# Antibody Fv variants against a DUF4325 domain-containing protein

Target, a DUF4325 domain-containing protein from Pseudomonadota: MGETMIIVAKDFSRAPAGRFISDGPNSGTRFRDDYLVPALNRGDDVVVQLDGVRAYGSSFLDEAFGGLKRMGYAAADLVKRIKLLSSDPSLVAEIRGYWS

Starting Fv: VH: EVQLVESGGGLVQPGGSLRLSCAASGFTFSNSFMNWVRQAPGKGLEWVGEILHKGADYTTHYAESVKGRFTISRDDSKNSLYLQMNSLKTEDTAVYYCARDPDPGFSDIDPNYDKFPWGQGTTVTVSS VL: DIVMTQTPLSLSVTPGQPASISCKSSQSLQLGIADIFLNWVLQKPGQSPQRLIYEGSKRASGVPDRFSGSGSGTDFTLKISRVEAEDVGVYYCMQDLDLPTFGQGTKLEIK

Folding the sequences together gives this model.
């Protein structure tokens, strides 16, 4: 059990957008499946640094984070295991809203 | 090879309007973030605004000094960036540069990931 | 807005000698251990600006290795190991963690 740090602006994209792989390389499905799921399956707690990104698409956020709940992760586990670092409280609230 | 060329500058009275253009070549324009930066006579650089790529719905951001008066747009089919300037003030007198930033999300497929071209600039003079 | 403060504002250097320019930001430009949103831009006399350094320490394409960037948190430095006549111009630090802002500029001259 450890901790995985994901810096979206560095490790993924400065403008994540789109829901599915067919929408482009910076999609919510790709972030979820390539970054979030592997870390969760290792048993890690996940820290997601959201700052440094120019814009987040709502479809990206819903698929990346809301998609975890739809895959069968329990909402209580997601809240406990995924820390969201952001200077924007409304962004954090949006993401957490996809788990309610 | 990698090139940005601004045009459309000129002399305008306060309250007037002007549209600047920036033609791009030699890189994948459609995957790039594009910026306008200006420099008033004898002064330093001031960021004016940006427009993101299609994947980010062409989202724009502006410096507070120009918000509500300036509009950035782009046409990826023409490799062109635009700046529409309305309600011009004497404080807007400057050389206007367009500049490109890569998106790290395309770094695996972008041979120009470490290139940050600027145009030669176009001069806007706002004076009565 | 993130405020960028450069020192010195003017620098006169003998050719072949090193030069150092400092940049301070009003808030950290570092995310995690190594992710830095600090850039250095040079404007030579009569020319357009050019990016020298991105991500704190990475040289843009074509930039000579006598230019190096370093620093973390809120404190950053551009060093030129051996100043050449072609290095004359104004150097700006610029942050791109949030909406970009520039320092005031440091004018480098040859004495």
């Amino acid at each position: 059990m450890g901790e995985t740090m994901i810096i979206v602006a560095k490790d993924f994209s400065r403008a994540p957008a789109g829901r599915f792989i067919s929408d482009g390389p910076n999609s919510g499905t790709r972030f979820r499946d390539d970054y979030l799921v592997p870390a969760l399956n290792r048993g890690d707690d996940v820290v997601v640094q959201l700052d440094g990104v120019r814009a987040y698409g709502s479809s990206f956020l819903d698929e990346a984070f809301g998609g975890l709940k739809r895959m069968g992760y329990a909402a209580a586990d997601l809240v406990k295991r995924i820390k969201l670092l952001s200077s924007d409280p409304s962004l954090v609230a949006e993401i957490r809203g996809y788990w309610s | 090879e990698v090139q940005l060329v601004e045009s459309g500058g000129g002399l305008v009275q306060p309250g007037g309007s002007l549209r600047l253009s920036c033609a791009a070549s030699g890189f994948t324009f459609s995957n790039s973030f594009m910026n306008w930066v200006r420099q008033a006579p004898g002064k330093g650089l001031e960021w004016v605004g940006e427009i993101l790529h299609k994947g980010a719905d062409y989202t724009t951001h502006y410096a507070e000094s120009v918000k509500g008066r300036f509009t950035i747009s782009r046409d990826d089919s023409k490799n062109s960036l635009y700046l529409q300037m309305n309600s011009l003030k004497t404080e807007d007198t400057a050389v206007y540069y367009c500049a490109r930033d890569p998106d790290p999300g395309f770094s695996d497929i972008d041979p120009n990931y470490d290139k940050f071209p600027w145009g030669q600039g176009t001069t806007v003079t706002v004076s009565s | 807005d993130i405020v960028m403060t450069q020192t010195p504002l003017s620098l006169s250097v003998t050719p072949g000698q090193p030069a150092s320019i400092s940049c301070k930001s009003s808030q950290s430009l570092q995310l995690g251990i190594a992710d830095i949103f600090l850039n250095w831009v040079l404007q030579k006399p009569g020319q357009s600006p050019q990016r020298l350094i991105y991500e704190g320490s990475k040289r843009a394409s074509g930039v000579p290795d006598r230019f190096s960037g370093s620093g973390s948190g809120t404190d950053f430095t551009l060093k030129i190991s051996r100043v050449e006549a072609e290095d004359v111009g104004v150097y700006y630090c610029m942050q791109d963690l949030d909406l970009p802002t520039f320092g005031q500029g440091t004018k480098l001259e040859i004495k």

The site consists mostly of target loops, around Arg14, Pro25 and Arg54, with Ile7 and Gln49 contributed by strands. Both antibody chains take part. Numbering is sequential along each chain rather than by an antibody scheme. All structures and binding outcomes here are computational estimates, not measurements. Each round mutates the best design so far, called the template.

## CDR-H3 and CDR-L1

Round 1 introduces heavy-chain p.Gly105Glu, and engagement with the target likely fades. This CDR-H3 glycine grazes target Phe12, Ser13 and Asn26. The variant cannot be placed reliably, so we can only infer that a long, charged side chain fits poorly between these residues.

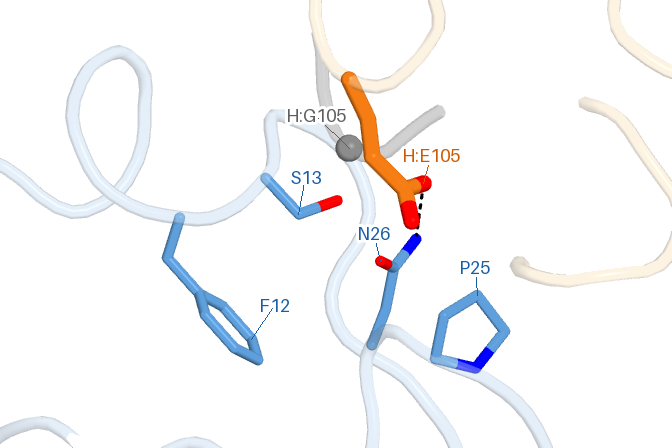
Heavy-chain p.Gly105Glu, with the old residue gray, the new one orange, and target Phe12, Ser13, Pro25 and Asn26 blue. These views use one predicted model apiece and draw its polar contacts as dashes; the description keeps to bonds found in a majority of the models.

In round 2, the binder with light-chain p.Leu31Lys is predicted to underperform the template. The CDR-L1 leucine rests on target Ile7, Gln49 and Asp51, whereas lysine yields no trustworthy pose. Despite the nearby aspartate, this patch seems to prefer a hydrophobic partner.

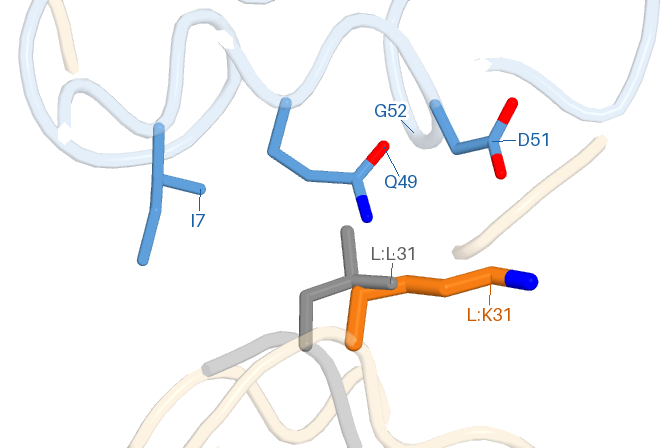
Light-chain p.Leu31Lys beside target Ile7, Gln49, Asp51 and Gly52.

Round 3 combines heavy-chain p.Gly105Val with light-chain p.Ala34Asp, and predicted affinity turns out far higher. The valine makes a backbone-to-backbone hydrogen bond with target Phe12 and nestles against Phe12, Ser13, Pro25 and Asn26. Nearby, the heavy-chain Gly55 backbone gains a hydrogen bond to target Asn26, and heavy-chain Asp103 settles against target Ser13.

Light-chain position 34 has no persistent contact as either residue. The contacts therefore point to valine filling space that glycine leaves empty, but neither mutation is tested alone. Both enter the template.

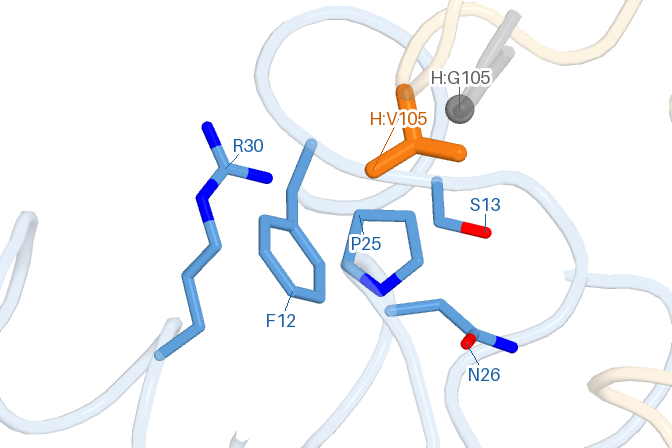
Heavy-chain p.Gly105Val among target Phe12, Ser13, Pro25, Asn26 and Arg30.

With heavy-chain p.Ser107Arg in round 4, engagement likely intensifies. The CDR-H3 serine has no stable target contact, while arginine hydrogen-bonds to the backbone of target Lys10. Its length presumably brings a donor within reach, and the mutation is kept.

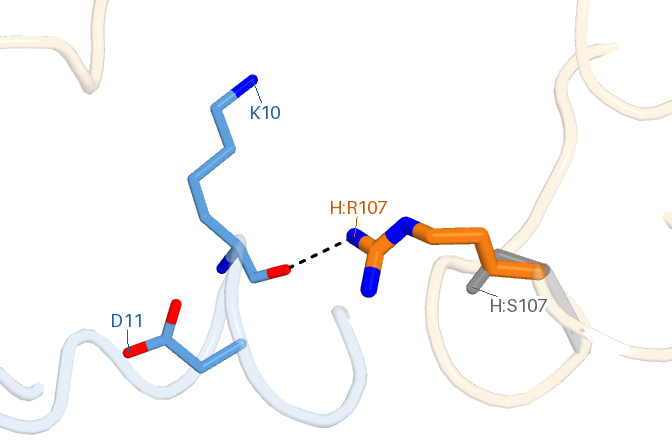
Heavy-chain p.Ser107Arg near target Lys10 and Asp11.

## CDR-H2, CDR-H1 and CDR-L3

In round 5, the binder with heavy-chain p.Gly55Leu is expected to outbind the template. This CDR-H2 position retains its backbone hydrogen bond to target Asn26 and now also covers target Gly24 and Pro25. The added nonpolar contact probably explains the gain, and the leucine is carried forward, although heavy-chain Val105 no longer leans on target Phe12.

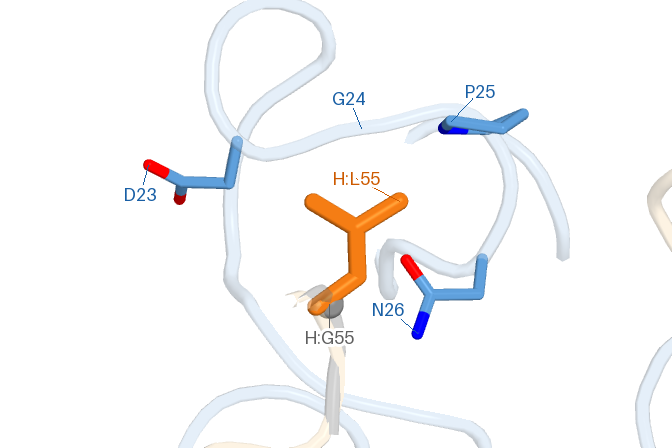
Heavy-chain p.Gly55Leu alongside target Asp23, Gly24, Pro25 and Asn26.

Computed affinity following heavy-chain p.Phe33Trp in round 6 is far lower. The CDR-H1 phenylalanine lies against target Arg14 and Ala15; tryptophan meets Arg14, Gly52 and Arg54, with the Fv in a different pose. The larger ring may not fit the original arrangement.

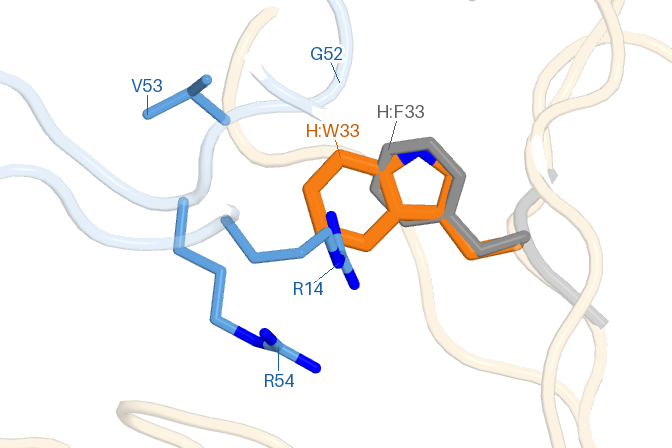
Heavy-chain p.Phe33Trp with target Arg14, Gly52, Val53 and Arg54, the old binder overlaid on the new pose.

Round 7 pairs heavy-chain p.Ala56Val in CDR-H2 with light-chain p.Leu97Asp in CDR-L3, and engagement likely fades sharply. The alanine skims target Ala15, Ala17 and Asn26, while valine presses on Ala15. The leucine brushes target Arg14, Gly52 and Arg54, and aspartate brushes only Arg14 and Gly52.

Heavy-chain Leu55 loses its contact with target Gly24 and its hydrogen bond to Asn26, and heavy-chain His61 leaves target Arg54. A new backbone hydrogen bond from light-chain Leu31 to target Gln49 and a salt bridge from light-chain Asp35 to target Lys10 apparently fail to compensate. Either mutation could be responsible, and neither is kept.

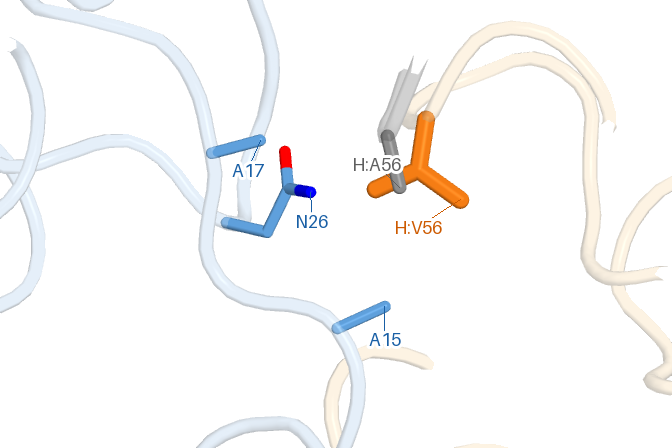
Heavy-chain p.Ala56Val near target Ala15, Ala17 and Asn26.

In round 8, the binder with light-chain p.Asp96Gly is predicted to fall far short of the template. This CDR-L3 aspartate holds target Arg14 through a salt bridge and a backbone hydrogen bond. With glycine no dependable pose emerges, plausibly because the arginine loses its countercharge.

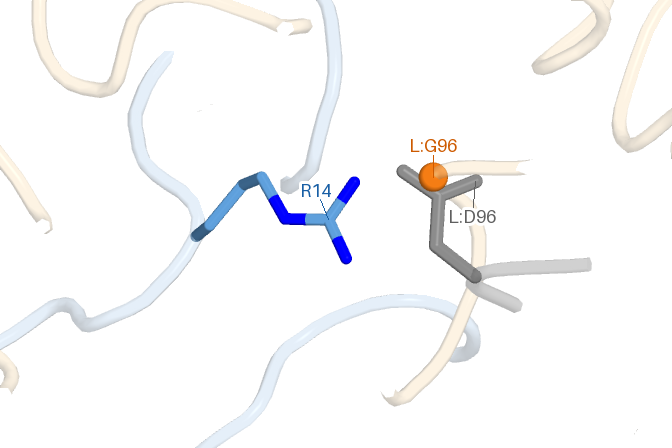
Light-chain p.Asp96Gly beside target Arg14.

## CDR-L1 and the helix around target Lys10

Modelled affinity following light-chain p.Asp35Gly in round 9 comes out higher. The aspartate contacts target Ile7 and Lys10 but sits close to the like charge of target Asp11. Glycine only grazes Ile7 and Lys10, and light-chain Asp34 comes against that lysine as light-chain Phe37 and Glu55 leave it. Relief of repulsion is a reasonable explanation, perhaps helped by a more flexible loop. The glycine joins the template.

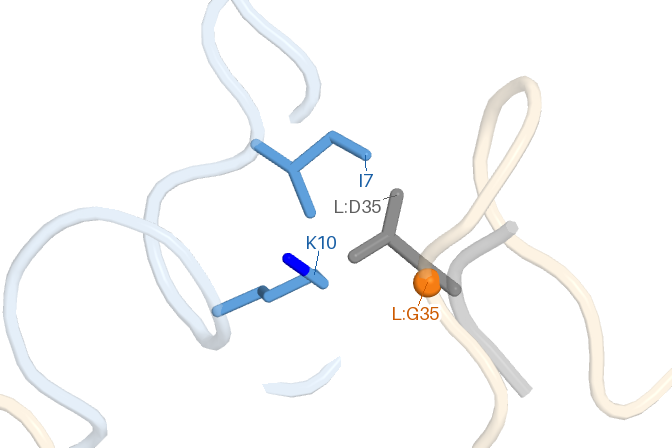
Light-chain p.Asp35Gly next to target Ile7 and Lys10.

With light-chain p.Phe37Leu in round 10, engagement likely remains steady. The ring rests on target Ala9 and Arg14, whereas leucine makes only glancing contact with Arg14 and Gly52. A new contact between light-chain Leu97 and target Asp51 may offset the loss. The template keeps phenylalanine.

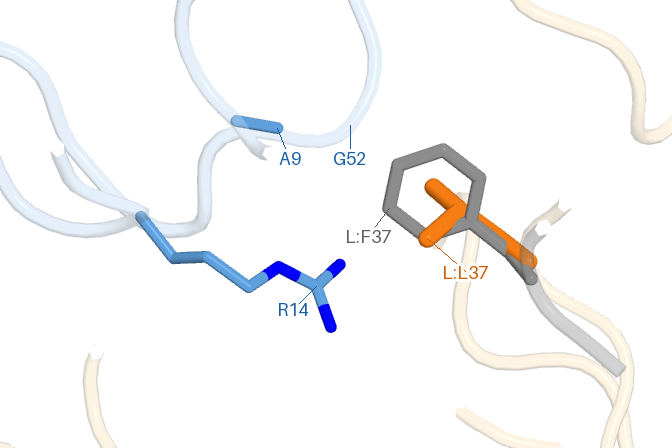
Light-chain p.Phe37Leu with target Ala9, Arg14 and Gly52.

## The heavy chain and the target's arginine loops

In round 11, the binder with heavy-chain p.Asp103Trp is expected to underperform the template by a wide margin. The CDR-H3 aspartate hydrogen-bonds to target Ser13 and the backbone of Arg14; tryptophan merely lies against Arg14. Heavy-chain Leu55 also comes off target Gly24, Pro25 and Asn26. Lost hydrogen bonds and added bulk probably outweigh a new salt bridge between heavy-chain Asp108 and target Arg30.

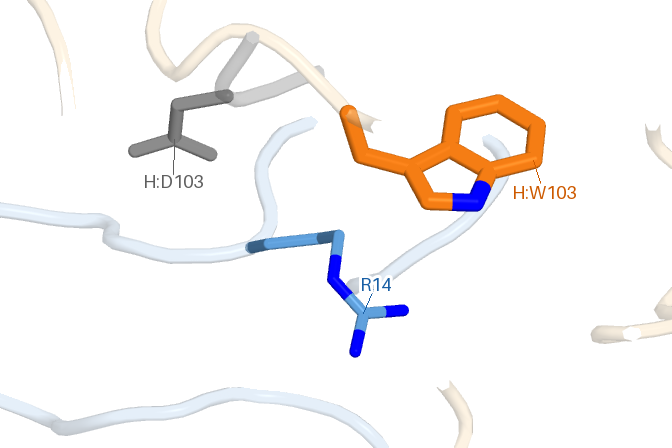
Heavy-chain p.Asp103Trp at target Arg14, the old binder overlaid on the new pose.

Predicted affinity following heavy-chain p.Glu50Gln in round 12 is essentially unchanged. The CDR-H2 glutamate's salt bridge with target Arg54 becomes a hydrogen bond, and light-chain Asp96 gains a backbone hydrogen bond to the same arginine. A neutral polar partner seems sufficient here, though the template retains glutamate.

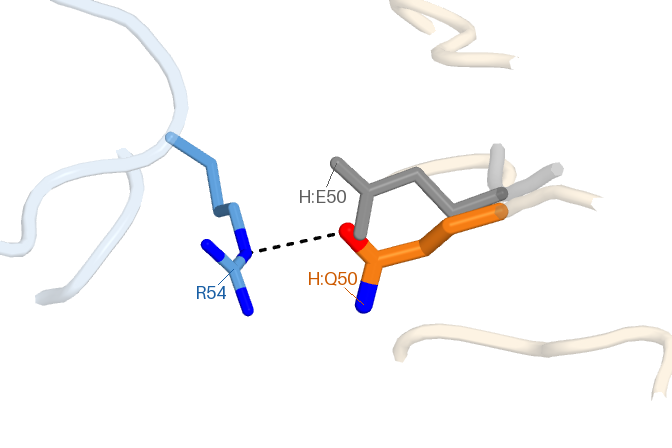
Heavy-chain p.Glu50Gln beside target Arg54.

With heavy-chain p.Pro104Asp in round 13, engagement likely drops steeply. The CDR-H3 proline sits against target Arg14, which aspartate scarcely reaches. Heavy-chain Asp101 and Pro102 gain polar contacts with that arginine, but heavy-chain Asp103 no longer rests on target Ser13, and both heavy-chain Arg107 and light-chain Asp34 lose contacts with target Lys10. A carboxylate here appears to unsettle the surrounding interface.

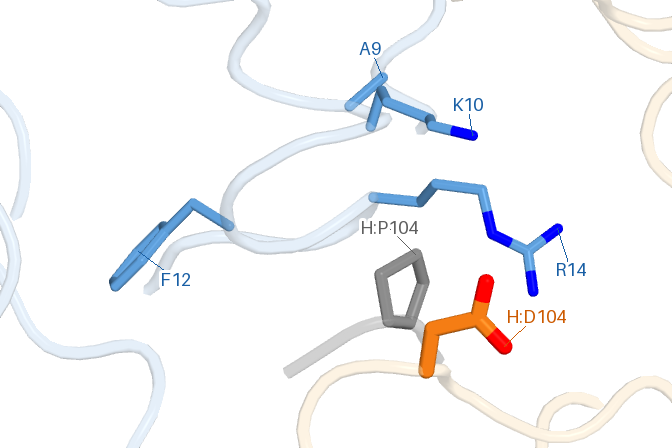
Heavy-chain p.Pro104Asp among target Ala9, Lys10, Phe12 and Arg14.

In round 14, the binder with heavy-chain p.Pro104Val is predicted to match the template. Valine trades proline's contact with target Arg14 for Lys10, Phe12 and Ser13. This suggests that compact nonpolar shape matters more than the ring itself. Proline stays.

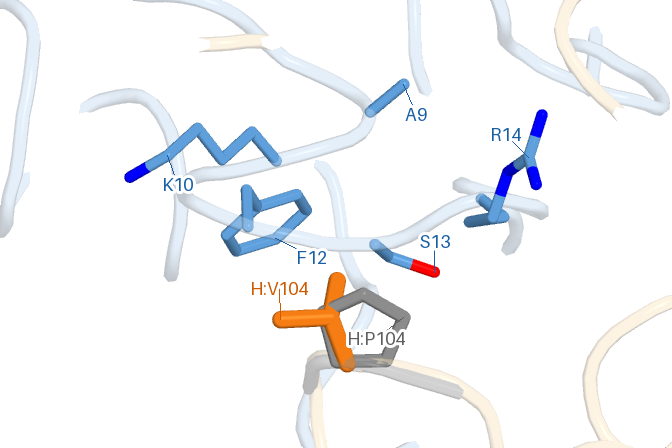
Heavy-chain p.Pro104Val among target Ala9, Lys10, Phe12, Ser13 and Arg14.

Computed affinity following heavy-chain p.Phe33Val in round 15 turns out lower. Where phenylalanine covers target Arg14 and Ala15, valine only brushes Ala15. Heavy-chain Leu52 and His53 pick up that alanine, but heavy-chain Leu55 loses target Gly24, Pro25 and Asn26. Taken with the tryptophan result, this implies a space that suits phenylalanine's size.

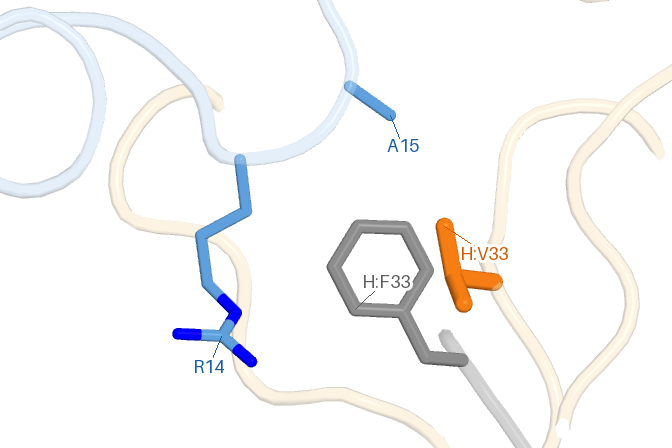
Heavy-chain p.Phe33Val next to target Arg14 and Ala15.

## Along CDR-H3

With heavy-chain p.Asp114Asn in round 16, engagement likely holds steady. Neither residue makes lasting contact with the target, which may be why removing the charge matters little. The template is unchanged.

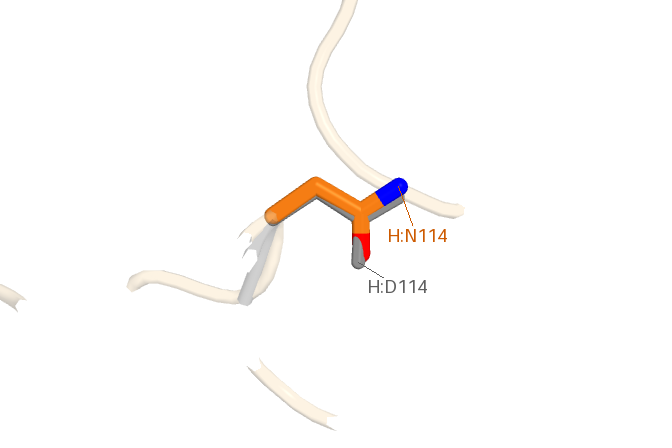
Heavy-chain p.Asp114Asn, with no target residue close enough to draw.

In round 17, the binder with heavy-chain p.Pro104Trp is expected to trail the template. Like proline, tryptophan lies against target Arg14, but the arginine changes partners. It gains a salt bridge with heavy-chain Asp101 and a backbone hydrogen bond with heavy-chain Pro102, while losing its contact with light-chain Phe37 and its backbone hydrogen bond with light-chain Asp96. The bulky ring may displace it from the light chain.

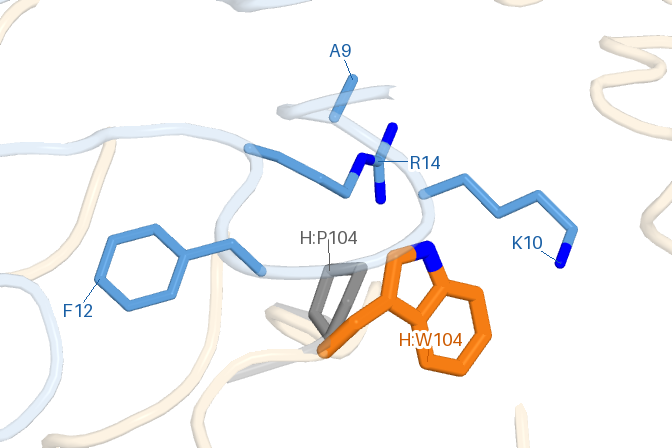
Heavy-chain p.Pro104Trp among target Ala9, Lys10, Phe12 and Arg14.

## The interface as a whole

The top-ranked design is the template from round 9, predicted to bind far better than the start and with a confidently modelled interface. It carries heavy-chain p.Gly55Leu, p.Gly105Val and p.Ser107Arg, plus light-chain p.Ala34Asp and p.Asp35Gly.

Its sequence: VH: EVQLVESGGGLVQPGGSLRLSCAASGFTFSNSFMNWVRQAPGKGLEWVGEILHKLADYTTHYAESVKGRFTISRDDSKNSLYLQMNSLKTEDTAVYYCARDPDPVFRDIDPNYDKFPWGQGTTVTVSS VL: DIVMTQTPLSLSVTPGQPASISCKSSQSLQLGIDGIFLNWVLQKPGQSPQRLIYEGSKRASGVPDRFSGSGSGTDFTLKISRVEAEDVGVYYCMQDLDLPTFGQGTKLEIK

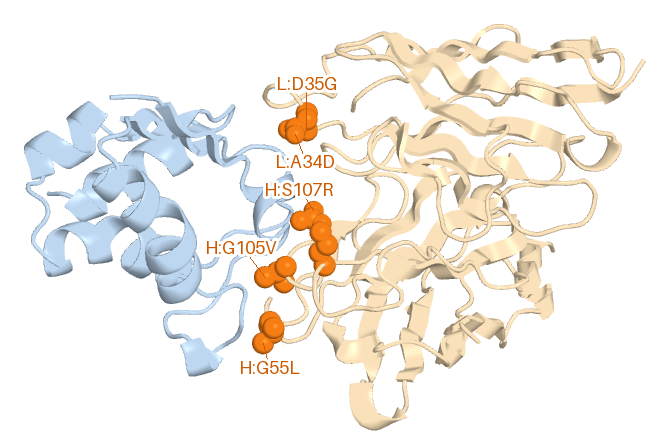
The whole complex, with the target pale blue, the binder pale orange and side chains that differ from the start as orange spheres.

The predictions favor a close fit around target Arg14: an acid at light-chain 96, a small hydrogen-bond acceptor at heavy-chain 103, phenylalanine at heavy-chain 33, and compact proline or valine at heavy-chain 104. They also favor nonpolar cover for the target's Pro25 loop, from heavy-chain Leu55 and probably Val105, and for target Ile7, from light-chain Leu31.

Near target Lys10, the preferred design reaches the backbone with heavy-chain Arg107 and forms a salt bridge through light-chain Asp34, whose separate contribution is untested. Target Arg54 accepts either glutamate or glutamine at heavy-chain 50, and light-chain 37 can be phenylalanine or leucine.

The predictions argue against acids at heavy-chain 104 and 105 or at light-chain 35 beside target Asp11, against lysine at light-chain 31, and against tryptophan at heavy-chain 33, 103 or 104, around target Arg14.